# Reading a nanobody interface on a plastocyanin/azurin-family protein

The target is a copper binding protein of the plastocyanin/azurin family from Verrucomicrobiota; the binder is a nanobody, and both chains are numbered sequentially.

Target sequence: MIQMKLKTTLVALAASLSAVLANAAEVTVTADDTMRFDTATIEATAGEPLTIVFKNQGSLPKAAMGHNLVVLKPGSDLATFGNAAVTAAANEYIPTQPDLAAQVLGHSKLLGPKESDTFILTFDAPGEYPFLCSFPGHWALMKGAIVVK

Starting nanobody, the first parent: QVQLVESGGGSVQAGGSLRLSCAASGSFSLIYTLGWFRQAPGKEREGVAALIVKDGSTYYANSVKGRFTVSLDNAKNTVYLQMNSLKPEDTALYYCAARFFSTSDELNPGFYSYWGQGTQVTVSA

A model of the two together, with the target as the first chain:
Amino acid sequence: MIQMKLKTTLVALAASLSAVLANAAEVTVTADDTMRFDTATIEATAGEPLTIVFKNQGSLPKAAMGHNLVVLKPGSDLATFGNAAVTAAANEYIPTQPDLAAQVLGHSKLLGPKESDTFILTFDAPGEYPFLCSFPGHWALMKGAIVVK
Amino acid sequence: QVQLVESGGGSVQAGGSLRLSCAASGSFSLIYTLGWFRQAPGKEREGVAALIVKDGSTYYANSVKGRFTVSLDNAKNTVYLQMNSLKPEDTALYYCAARFFSTSDELNPGFYSYWGQGTQVTVSA
């Protein structure tokens, strides 16, 4: 594939410019049957992709203890969003109303026991980006912020 | 803020072709996934095709594989849907949509946050 060789060569040459080699930003977040994320804070850098590997380590069925990780715009109200999300069962508890959908910057699938999902997003500005589990009732204990510098 | 404007819809006989365009403006650099969706009268909106901006990967509904092609012109911030071998069952209002992240479910309309107004495609027998 001629285009792949050219693209690979150019990327390698560009990567030699002044940049400190860093691993691609990746974080693993877990949830469990105690209705908790393993962290309340994620760090990220504006303009750089963040890969979130989300894992449900619990054993309870998805219908009873499903988990997702939903990232919202700065200033979003977790309680308002989380309470509205309960009506979105048919969409894995991701609201489709325009005003709520516009708050969502990224999310995982709703996970059952021992499932995992990976999602990738990039933040355009520094700030605090709330995250929650939108499964009914979970946001109160399952919340945090991505601190973007 | 992303704005999406579709164009290129119209009427065509079965077996014909159309190319839809979706011009994106605003925060285009934040878009990870662009998708085409359609809704026929009385039916739910369904995924047609999607494209991952970063690497050009494409996804298609089974009903359109081999007939439709999604592509992106980064210089124009425009995604296209080339529709060949059109059938009457392709008649629908076609929407362009965008989201700011990449996940494994590319054709679920409920996972897209930004939508165009739609362009009508009518395929006559």
């Amino acid at each position: 594939m001629i285009q792949m060789k050219l693209k690979t060569t150019l990327v390698a040459l560009a990567a030699s410019l002044s940049a400190v080699l860093a691993n691609a930003a990746e974080v693993t977040v877990t949830a469990d049957d105690t209705m908790r994320f393993d962290t309340a804070t994620i760090e990220a850098t504006a303009g750089e992709p963040l890969t979130i590997v989300f894992k449900n380590q619990g054993s309870l069925p998805k219908a009873a203890m499903g988990h997702n990780l939903v990232v919202l715009k700065p200033g979003s109200d977790l309680a308002t969003f989380g309470n509205a999300a309960v009506t979105a069962a048919a969409n894995e508890y991701i609201p489709t109303q325009p005003d709520l959908a516009a708050q969502v910057l990224g999310h995982s699938k709703l996970l059952g026991p021992k499932e995992s999902d990976t999602f990738i997003l990039t933040f355009d500005a520094p700030g605090e980006y709330p995250f929650l589990c939108s499964f009914p009732g979970h946001w109160a204990l399952m919340k945090g912020a991505i601190v973007v510098k | 803020q992303v704005q999406l404007v579709e164009s290129g819809g119209g009427s065509v006989q079965a077996g014909g072709s159309l190319r839809l365009s979706c011009a994106a403006s605003g925060s285009f650099s934040l878009i990870y996934t662009l998708g085409w969706f359609r809704q026929a009268p009385g039916k739910e909106r369904e995924g047609v095709a999607a494209l991952i901006v970063k690497d050009g990967s494409t996804y298609y509904a089974n009903s359109v594989k081999g007939r439709f092609t999604v592509s992106l012109d980064n210089a124009k911030n425009t995604v296209y849907l080339q529709m060949n071998s059109l059938k009457p069952e392709d008649t629908a209002l076609y929407y362009c949509a965008a989201r700011f992240f990449s996940t494994s479910d590319e054709l679920n309309p409920g996972f897209y946050s930004y939508w165009g107004q739609g362009t009508q495609v009518t395929v006559s027998a």

Structures and outcomes alike are computed, not measured: each effect comes from comparing how a structure prediction model rates the interfaces.

## S102->L, G110->S, F111->I

All three swaps sit in the binder's CDR3. In the parent, S102 shares a backbone-to-backbone H-bond with the target's I120, G110 makes a backbone H-bond to the target's N91, and F111 packs against N91, E92 and H107. Tag this variant with one of: better, worse, tie.

Prediction: Worse, by a large margin, so the parent stays. The model settles on no pose it trusts, which leaves no new contacts to read. Losing F111's broad aromatic ring may contribute, but three swaps came together and none can be singled out.

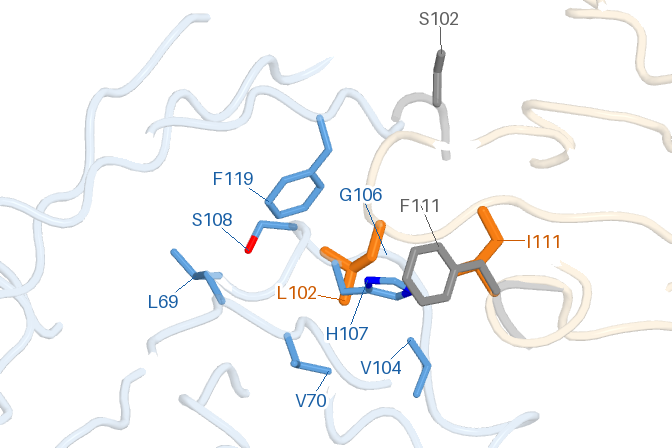
Close-up of F111->I and S102->L, laid onto the parent's pose, with the old side chains gray, the new ones orange and target residues including G106, H107 and F119 blue. These views use one predicted model apiece and draw its polar contacts as dashes; the text goes by what most predictions agree on, which may be fewer bonds.

## S102->D

The same CDR3 serine is now swapped alone. In the parent its backbone pairs with the backbone of the target's I120, on a strand. Hypothetically, would S102->D make this binder worse at binding the target or better?

Prediction: Far worse, and the parent is kept. Again the modelled pose cannot be trusted, so D102's contacts are unknown. Here one swap carries the whole effect. A likely reason is that aspartate puts a negative charge beside greasy I120, which offers it nothing in return.

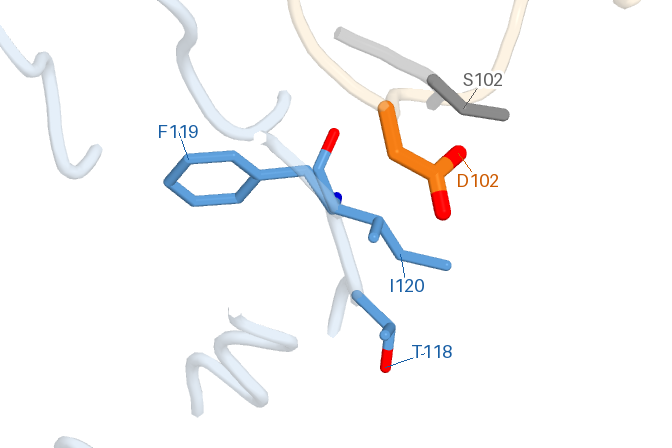
Close-up of S102->D, laid onto the parent's pose, with the target's T118, F119 and I120.

## L30->F, D105->L, N108->S

L30, in CDR1, packs against the target's D124. In CDR3, D105 forms a salt bridge with the target's K109 while lying close to the like-charged E92, and N108 H-bonds to N91. Could you advise whether this trio weakens or strengthens the binder's grip on the target?

Prediction: It weakens the grip greatly, and the parent is unchanged. No dependable pose emerges. Leucine at 105 cannot form a salt bridge with K109, which is a plausible part of the loss, though the swaps at 30 and 108 may share in it.

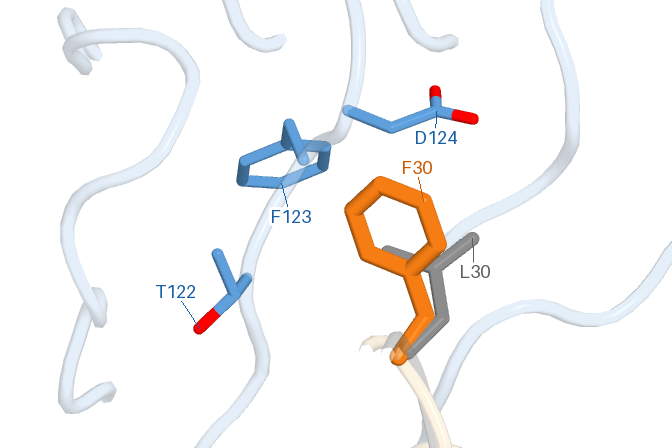
Close-up of L30->F, laid onto the parent's pose, with the target's T122, F123 and D124.

## F100->L, N108->Y, G110->I

These are CDR3 swaps too. F100 only grazes the target's L105, I120 and L121; N108 H-bonds to N91, and G110 reaches N91 through its backbone. What would you expect if all three were applied to the binder and then tested against the target?

Prediction: Expect much weaker binding; the parent holds its place. The model commits to no pose. Two bulkier side chains, Y108 and I110, arrive where N91 was being contacted, so crowding is possible, but the contacts cannot confirm it.

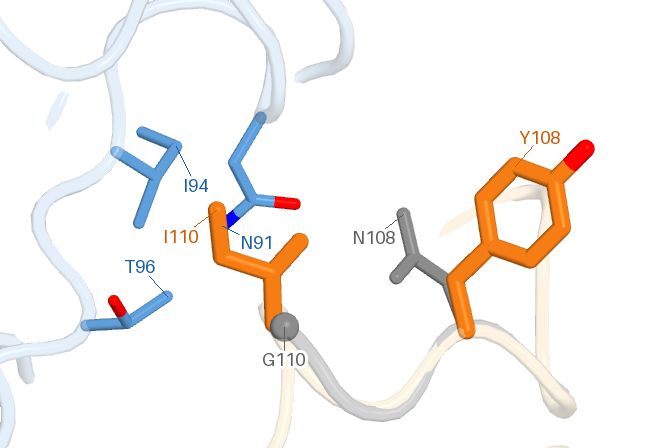
Close-up of G110->I and N108->Y, laid onto the parent's pose, with the target's N91, I94 and T96.

## S102->I, T103->H, Y114->D

In CDR3, S102 keeps its backbone pairing with the target's I120, T103 H-bonds to D117, and Y114 makes only passing contact with K73 and A102. Describe how this variant binds the target compared with the parent.

Prediction: It binds far more tightly than the parent, and all three swaps carry forward. I102 keeps the backbone pairing and adds packing on I120. H103 keeps the H-bond to D117 and packs on it as well, while D114 has no steady contact. The pose also shifts: G110's backbone now H-bonds to H107 instead of N91, and the CDR1 packing by L30 and Y32 is lost. Histidine's larger, polar ring probably suits acidic D117, but the gain belongs to the set.

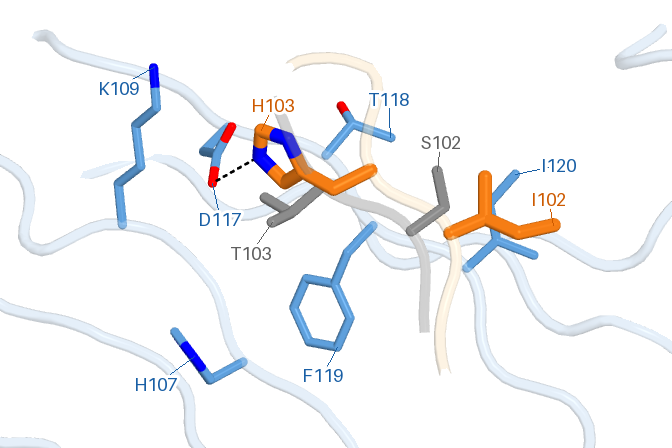
Close-up of T103->H and S102->I, with target residues including K109, D117 and I120.

## H103->S

In the new parent, H103 both H-bonds to the target's D117 and packs against it. This swap comes alone. How should the variant be ranked against the parent in binding the target?

Prediction: Far below the parent, so H103 stays. The pose is too uncertain to show what S103 touches. Serine is polar but small, and probably cannot replace the packing of the histidine ring. This single swap shows how heavily the predicted interface leans on H103.

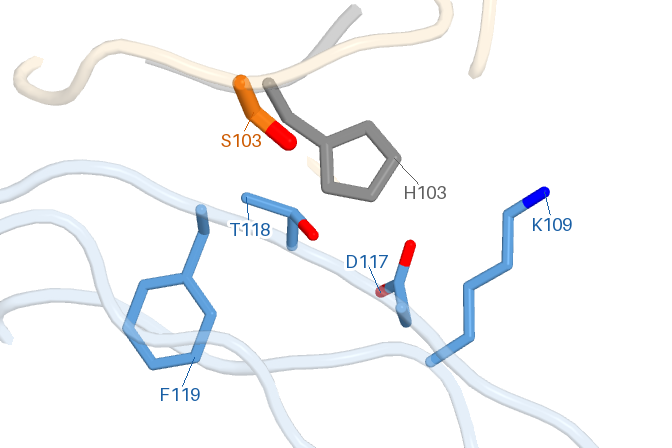
Close-up of H103->S, laid onto the parent's pose, with the target's K109, D117, T118 and F119.

## K54->R, H103->S, D105->G

K54, in CDR2, has no steady contact with the target. In CDR3, H103 holds D117 and D105 forms a salt bridge with K109. Tag this variant with one of: better, worse, tie.

Prediction: Worse, and severely so; none of the swaps is kept. No reliable pose forms. H103->S is already damaging alone, and D105->G also removes the charge facing K109. What K54->R contributes cannot be told from this result.

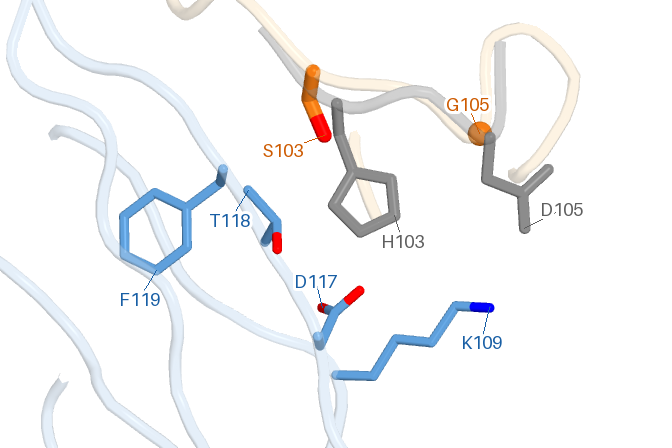
Close-up of H103->S and D105->G, laid onto the parent's pose, with the target's K109, D117, T118 and F119.

## Y32->F, D105->N, F111->Y

Y32, in CDR1, has no steady contact in this parent. In CDR3, D105 forms its salt bridge with the target's K109, and F111 packs on H107, S108 and K109. Hypothetically, would these swaps make the binder better at binding the target, or worse?

Prediction: Much worse, so the parent remains. This time the contacts are legible. N105 loses hold of K109, Y111 packs only on H107, and F32 just brushes T122. L30 regains D124 and F101 adds L105, without making up the difference. Losing the negative charge opposite K109 is a likely factor, though not an isolated one.

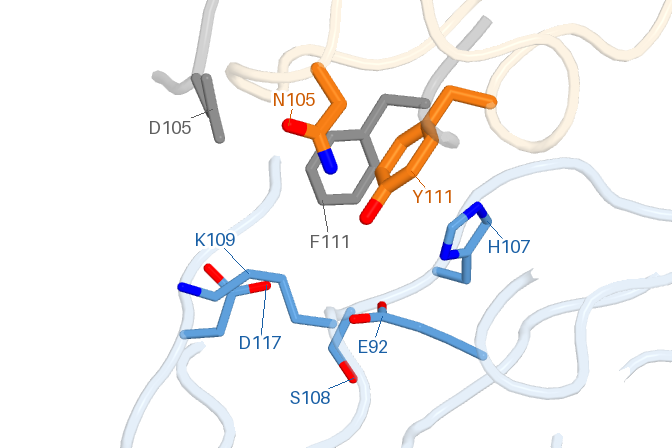
Close-up of F111->Y and D105->N, with the target's E92, H107, S108, K109 and D117.

## Y32->K, F101->Y, F111->Q

CDR1's Y32 touches nothing steadily. In CDR3, F101 packs on the target's G106, H107, F119 and L121, and F111 packs on H107, S108 and K109. Could you say whether this variant's grip on the target is stronger or weaker?

Prediction: Far weaker, and the parent stands. The modelled pose is unreliable. Both CDR3 swaps add polarity where phenylalanine had been packing, which probably suits these surfaces less well, but the three effects cannot be separated.

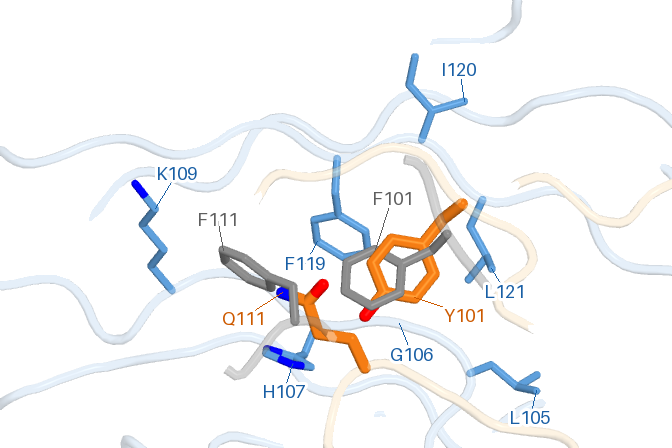
Close-up of F101->Y and F111->Q, with target residues including G106, H107, K109 and F119.

## F100->I, F101->L, G110->L

In CDR3, F100 lightly touches the target's L105, F101 packs on G106, H107, F119 and L121, and G110 makes a backbone H-bond to H107. What would you expect if these three swaps were made together?

Prediction: Expect far weaker binding, with no change of parent. No trustworthy pose appears. Leucine at 101 is greasy but lacks the flat aromatic ring, a possible cause. The result does not condemn any one swap, L110 included.

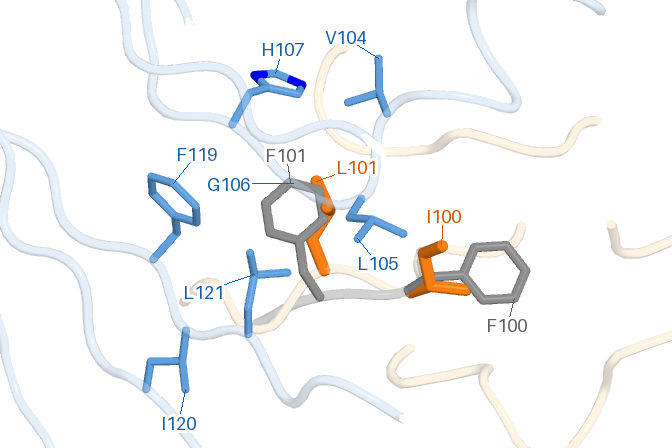
Close-up of F101->L and F100->I, laid onto the parent's pose, with target residues including L105, G106, F119 and L121.

## F100->M, F101->Y, I102->M

These three CDR3 neighbors face the target's strands. F100 grazes L105, F101 packs on G106, H107, F119 and L121, and I102 packs on I120 while pairing with its backbone. Describe how this variant binds compared with the parent.

Prediction: It binds much more weakly than the parent, which is retained. The pose is again unsettled. Changing three adjacent residues may disturb the fit of the whole stretch, but nothing shows which swap matters most.

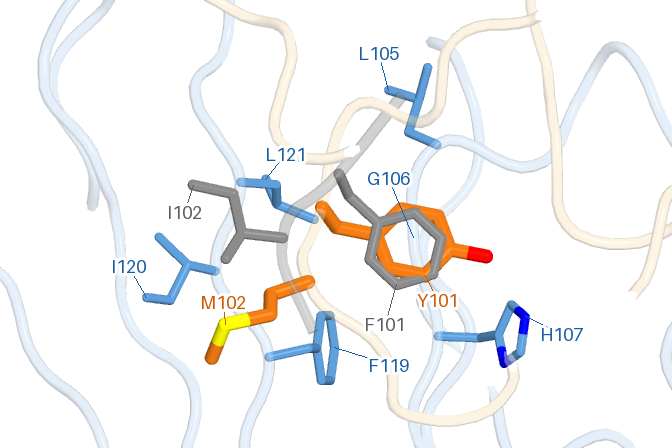
Close-up of F101->Y and I102->M, with target residues including G106, H107, I120 and L121.

## N108->Q

CDR3's N108 H-bonded to the target's N91 in the starting design, but has no steady target contact in the present parent. How should this variant be ranked against the parent?

Prediction: About level with the parent, which is kept. Q108 has no steady contact either. Glutamine is a slightly longer version of the same polar side chain, and with nothing held before or after, little change is unsurprising.

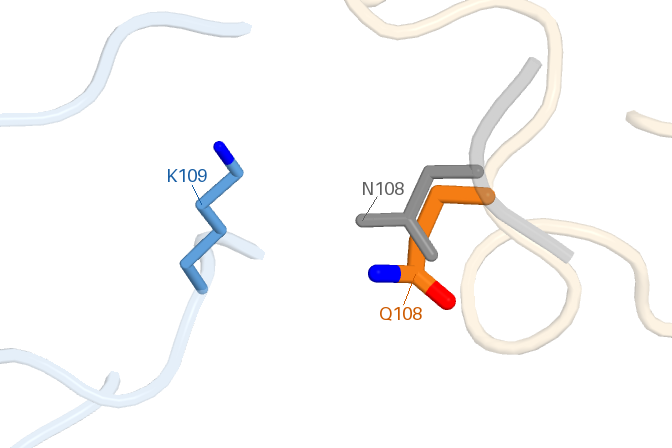
Close-up of N108->Q, with the target's K109.

## F100->I

F100, in CDR3, touches the target's L105 only lightly, and here it is swapped alone. Tag the variant with one of: better, worse, tie.

Prediction: Worse, plainly though not drastically, so F100 stays. I100 actually packs on L105 more firmly, but the salt bridge between D105 and the target's K109 disappears. That loss may outweigh the local gain: a better contact at one position does not guarantee a better interface.

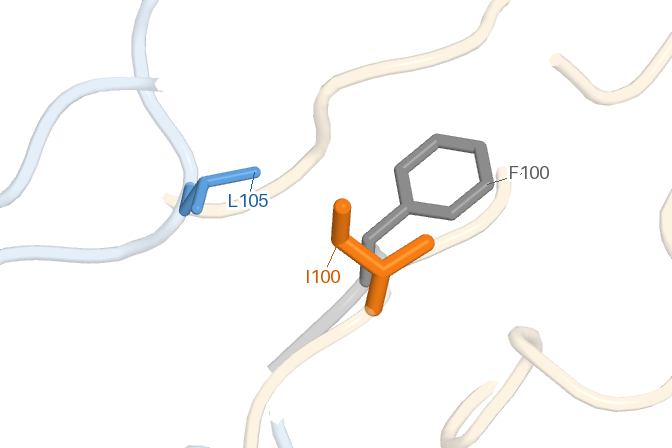
Close-up of F100->I, with the target's L105.

## K54->R, I102->S, G110->F

CDR2's K54 has no steady contact. In CDR3, I102 packs on the target's I120 and pairs with its backbone, and G110's backbone H-bonds to H107. Hypothetically, would these swaps make the binder worse or better?

Prediction: Better, and all three are carried forward. F110 now packs on N91, E92, I94 and H107. S102 keeps both the pairing and the packing at I120, and R54 still touches nothing steadily. The new aromatic surface at 110 is the clearest visible gain, though the swaps were made together.

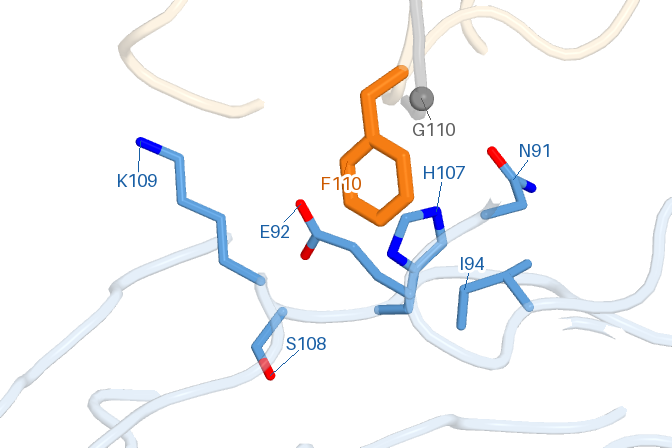
Close-up of G110->F, with target residues including N91, E92, I94 and H107.

## F110->G

The parent's F110 packs on the target's N91, E92, I94 and H107. This variant removes that side chain and changes nothing else. Could you advise whether it strengthens or weakens the grip?

Prediction: It weakens the grip greatly, so F110 is retained. G110 merely skims N91 and I94, the pose shifts, and D105 loses its salt bridge with K109. Glycine has no side chain to pack, which probably explains much of the drop.

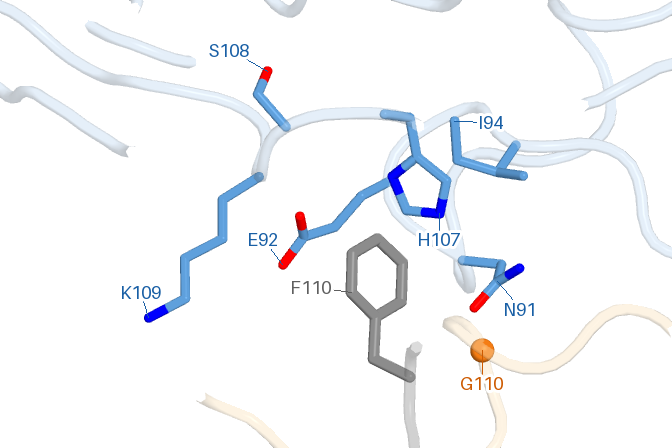
Close-up of F110->G, with target residues including N91, E92, I94 and H107.

## S102->I, F110->G, D114->Y

S102 packs on the target's I120 and pairs with its backbone, F110 packs on N91, E92, I94 and H107, and D114 has no steady contact. What would you expect from changing all three CDR3 residues?

Prediction: Expect far weaker binding; the parent survives. I102 keeps its contacts with I120, and Y114 gains packing on A102 and an H-bond to its backbone. Y32 gains T122, and H103 packs on K109. Yet the pose shifts, F110's packing goes, and so does the salt bridge from D105 to K109. F110->G alone is similarly costly, so it is the likeliest culprit.

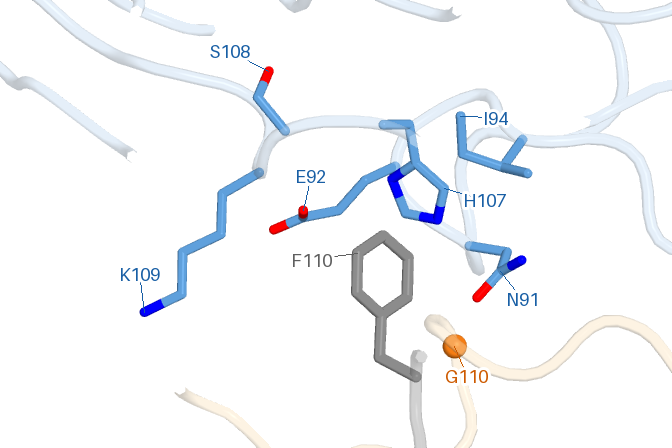
Close-up of F110->G, with target residues including N91, E92, I94 and H107.

## F110->L

F110 packs on the target's N91, E92, I94 and H107. Now a smaller greasy side chain takes its place, alone. Describe how this variant binds the target compared with the parent.

Prediction: It binds more tightly than the parent, and L110 is carried forward. L110 packs on N91, E92, H107 and K109, giving up I94, and its backbone H-bonds to H107. Leucine probably keeps enough greasy surface while its smaller size allows a closer fit.

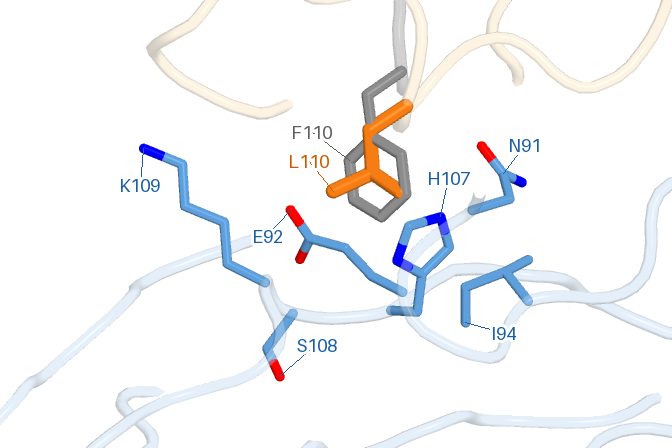
Close-up of F110->L, with target residues including N91, E92, H107 and K109.

## The final design

The last parent is the overall best, predicted to bind far better than the starting design. It differs by K54->R, T103->H, G110->L and Y114->D; position 102 is serine again.

Final sequence: QVQLVESGGGSVQAGGSLRLSCAASGSFSLIYTLGWFRQAPGKEREGVAALIVRDGSTYYANSVKGRFTVSLDNAKNTVYLQMNSLKPEDTALYYCAARFFSHSDELNPLFYSDWGQGTQVTVSA

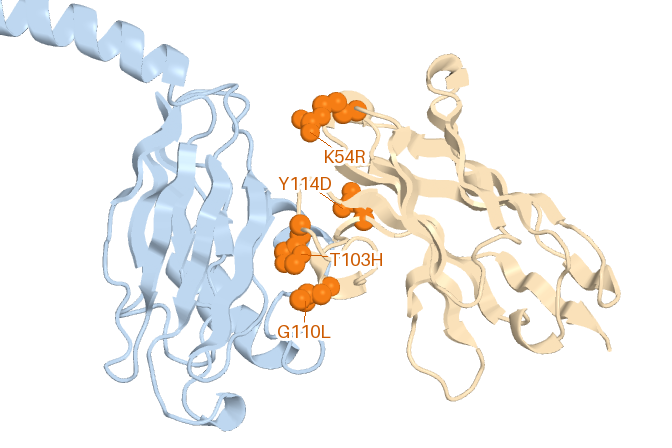
The whole final complex, with the target pale blue, the binder pale orange and the side chains that differ from the start shown as orange spheres.

## What this target wants from a binder

The predictions favor a binder that works mainly through CDR3. Position 103 wants histidine, whose polar ring holds the target's D117; serine alone is far worse. Position 110 wants a greasy side chain against N91, E92 and H107: leucine is favored over phenylalanine, and removing the phenylalanine is costly.

Position 102 pairs with I120 through its backbone. Serine and isoleucine both appear in strong designs, but aspartate should be avoided. At 105, a negative charge suits K109; every swap tried there fared badly, though always in company.

F101 and F111 supply aromatic packing around H107, and their replacements also failed only in groups, so keeping both is prudent rather than proven. F100 is better kept than changed to isoleucine. Position 108 tolerates asparagine or glutamine once it no longer touches the target, and the separate effects of R54 and D114 remain unknown.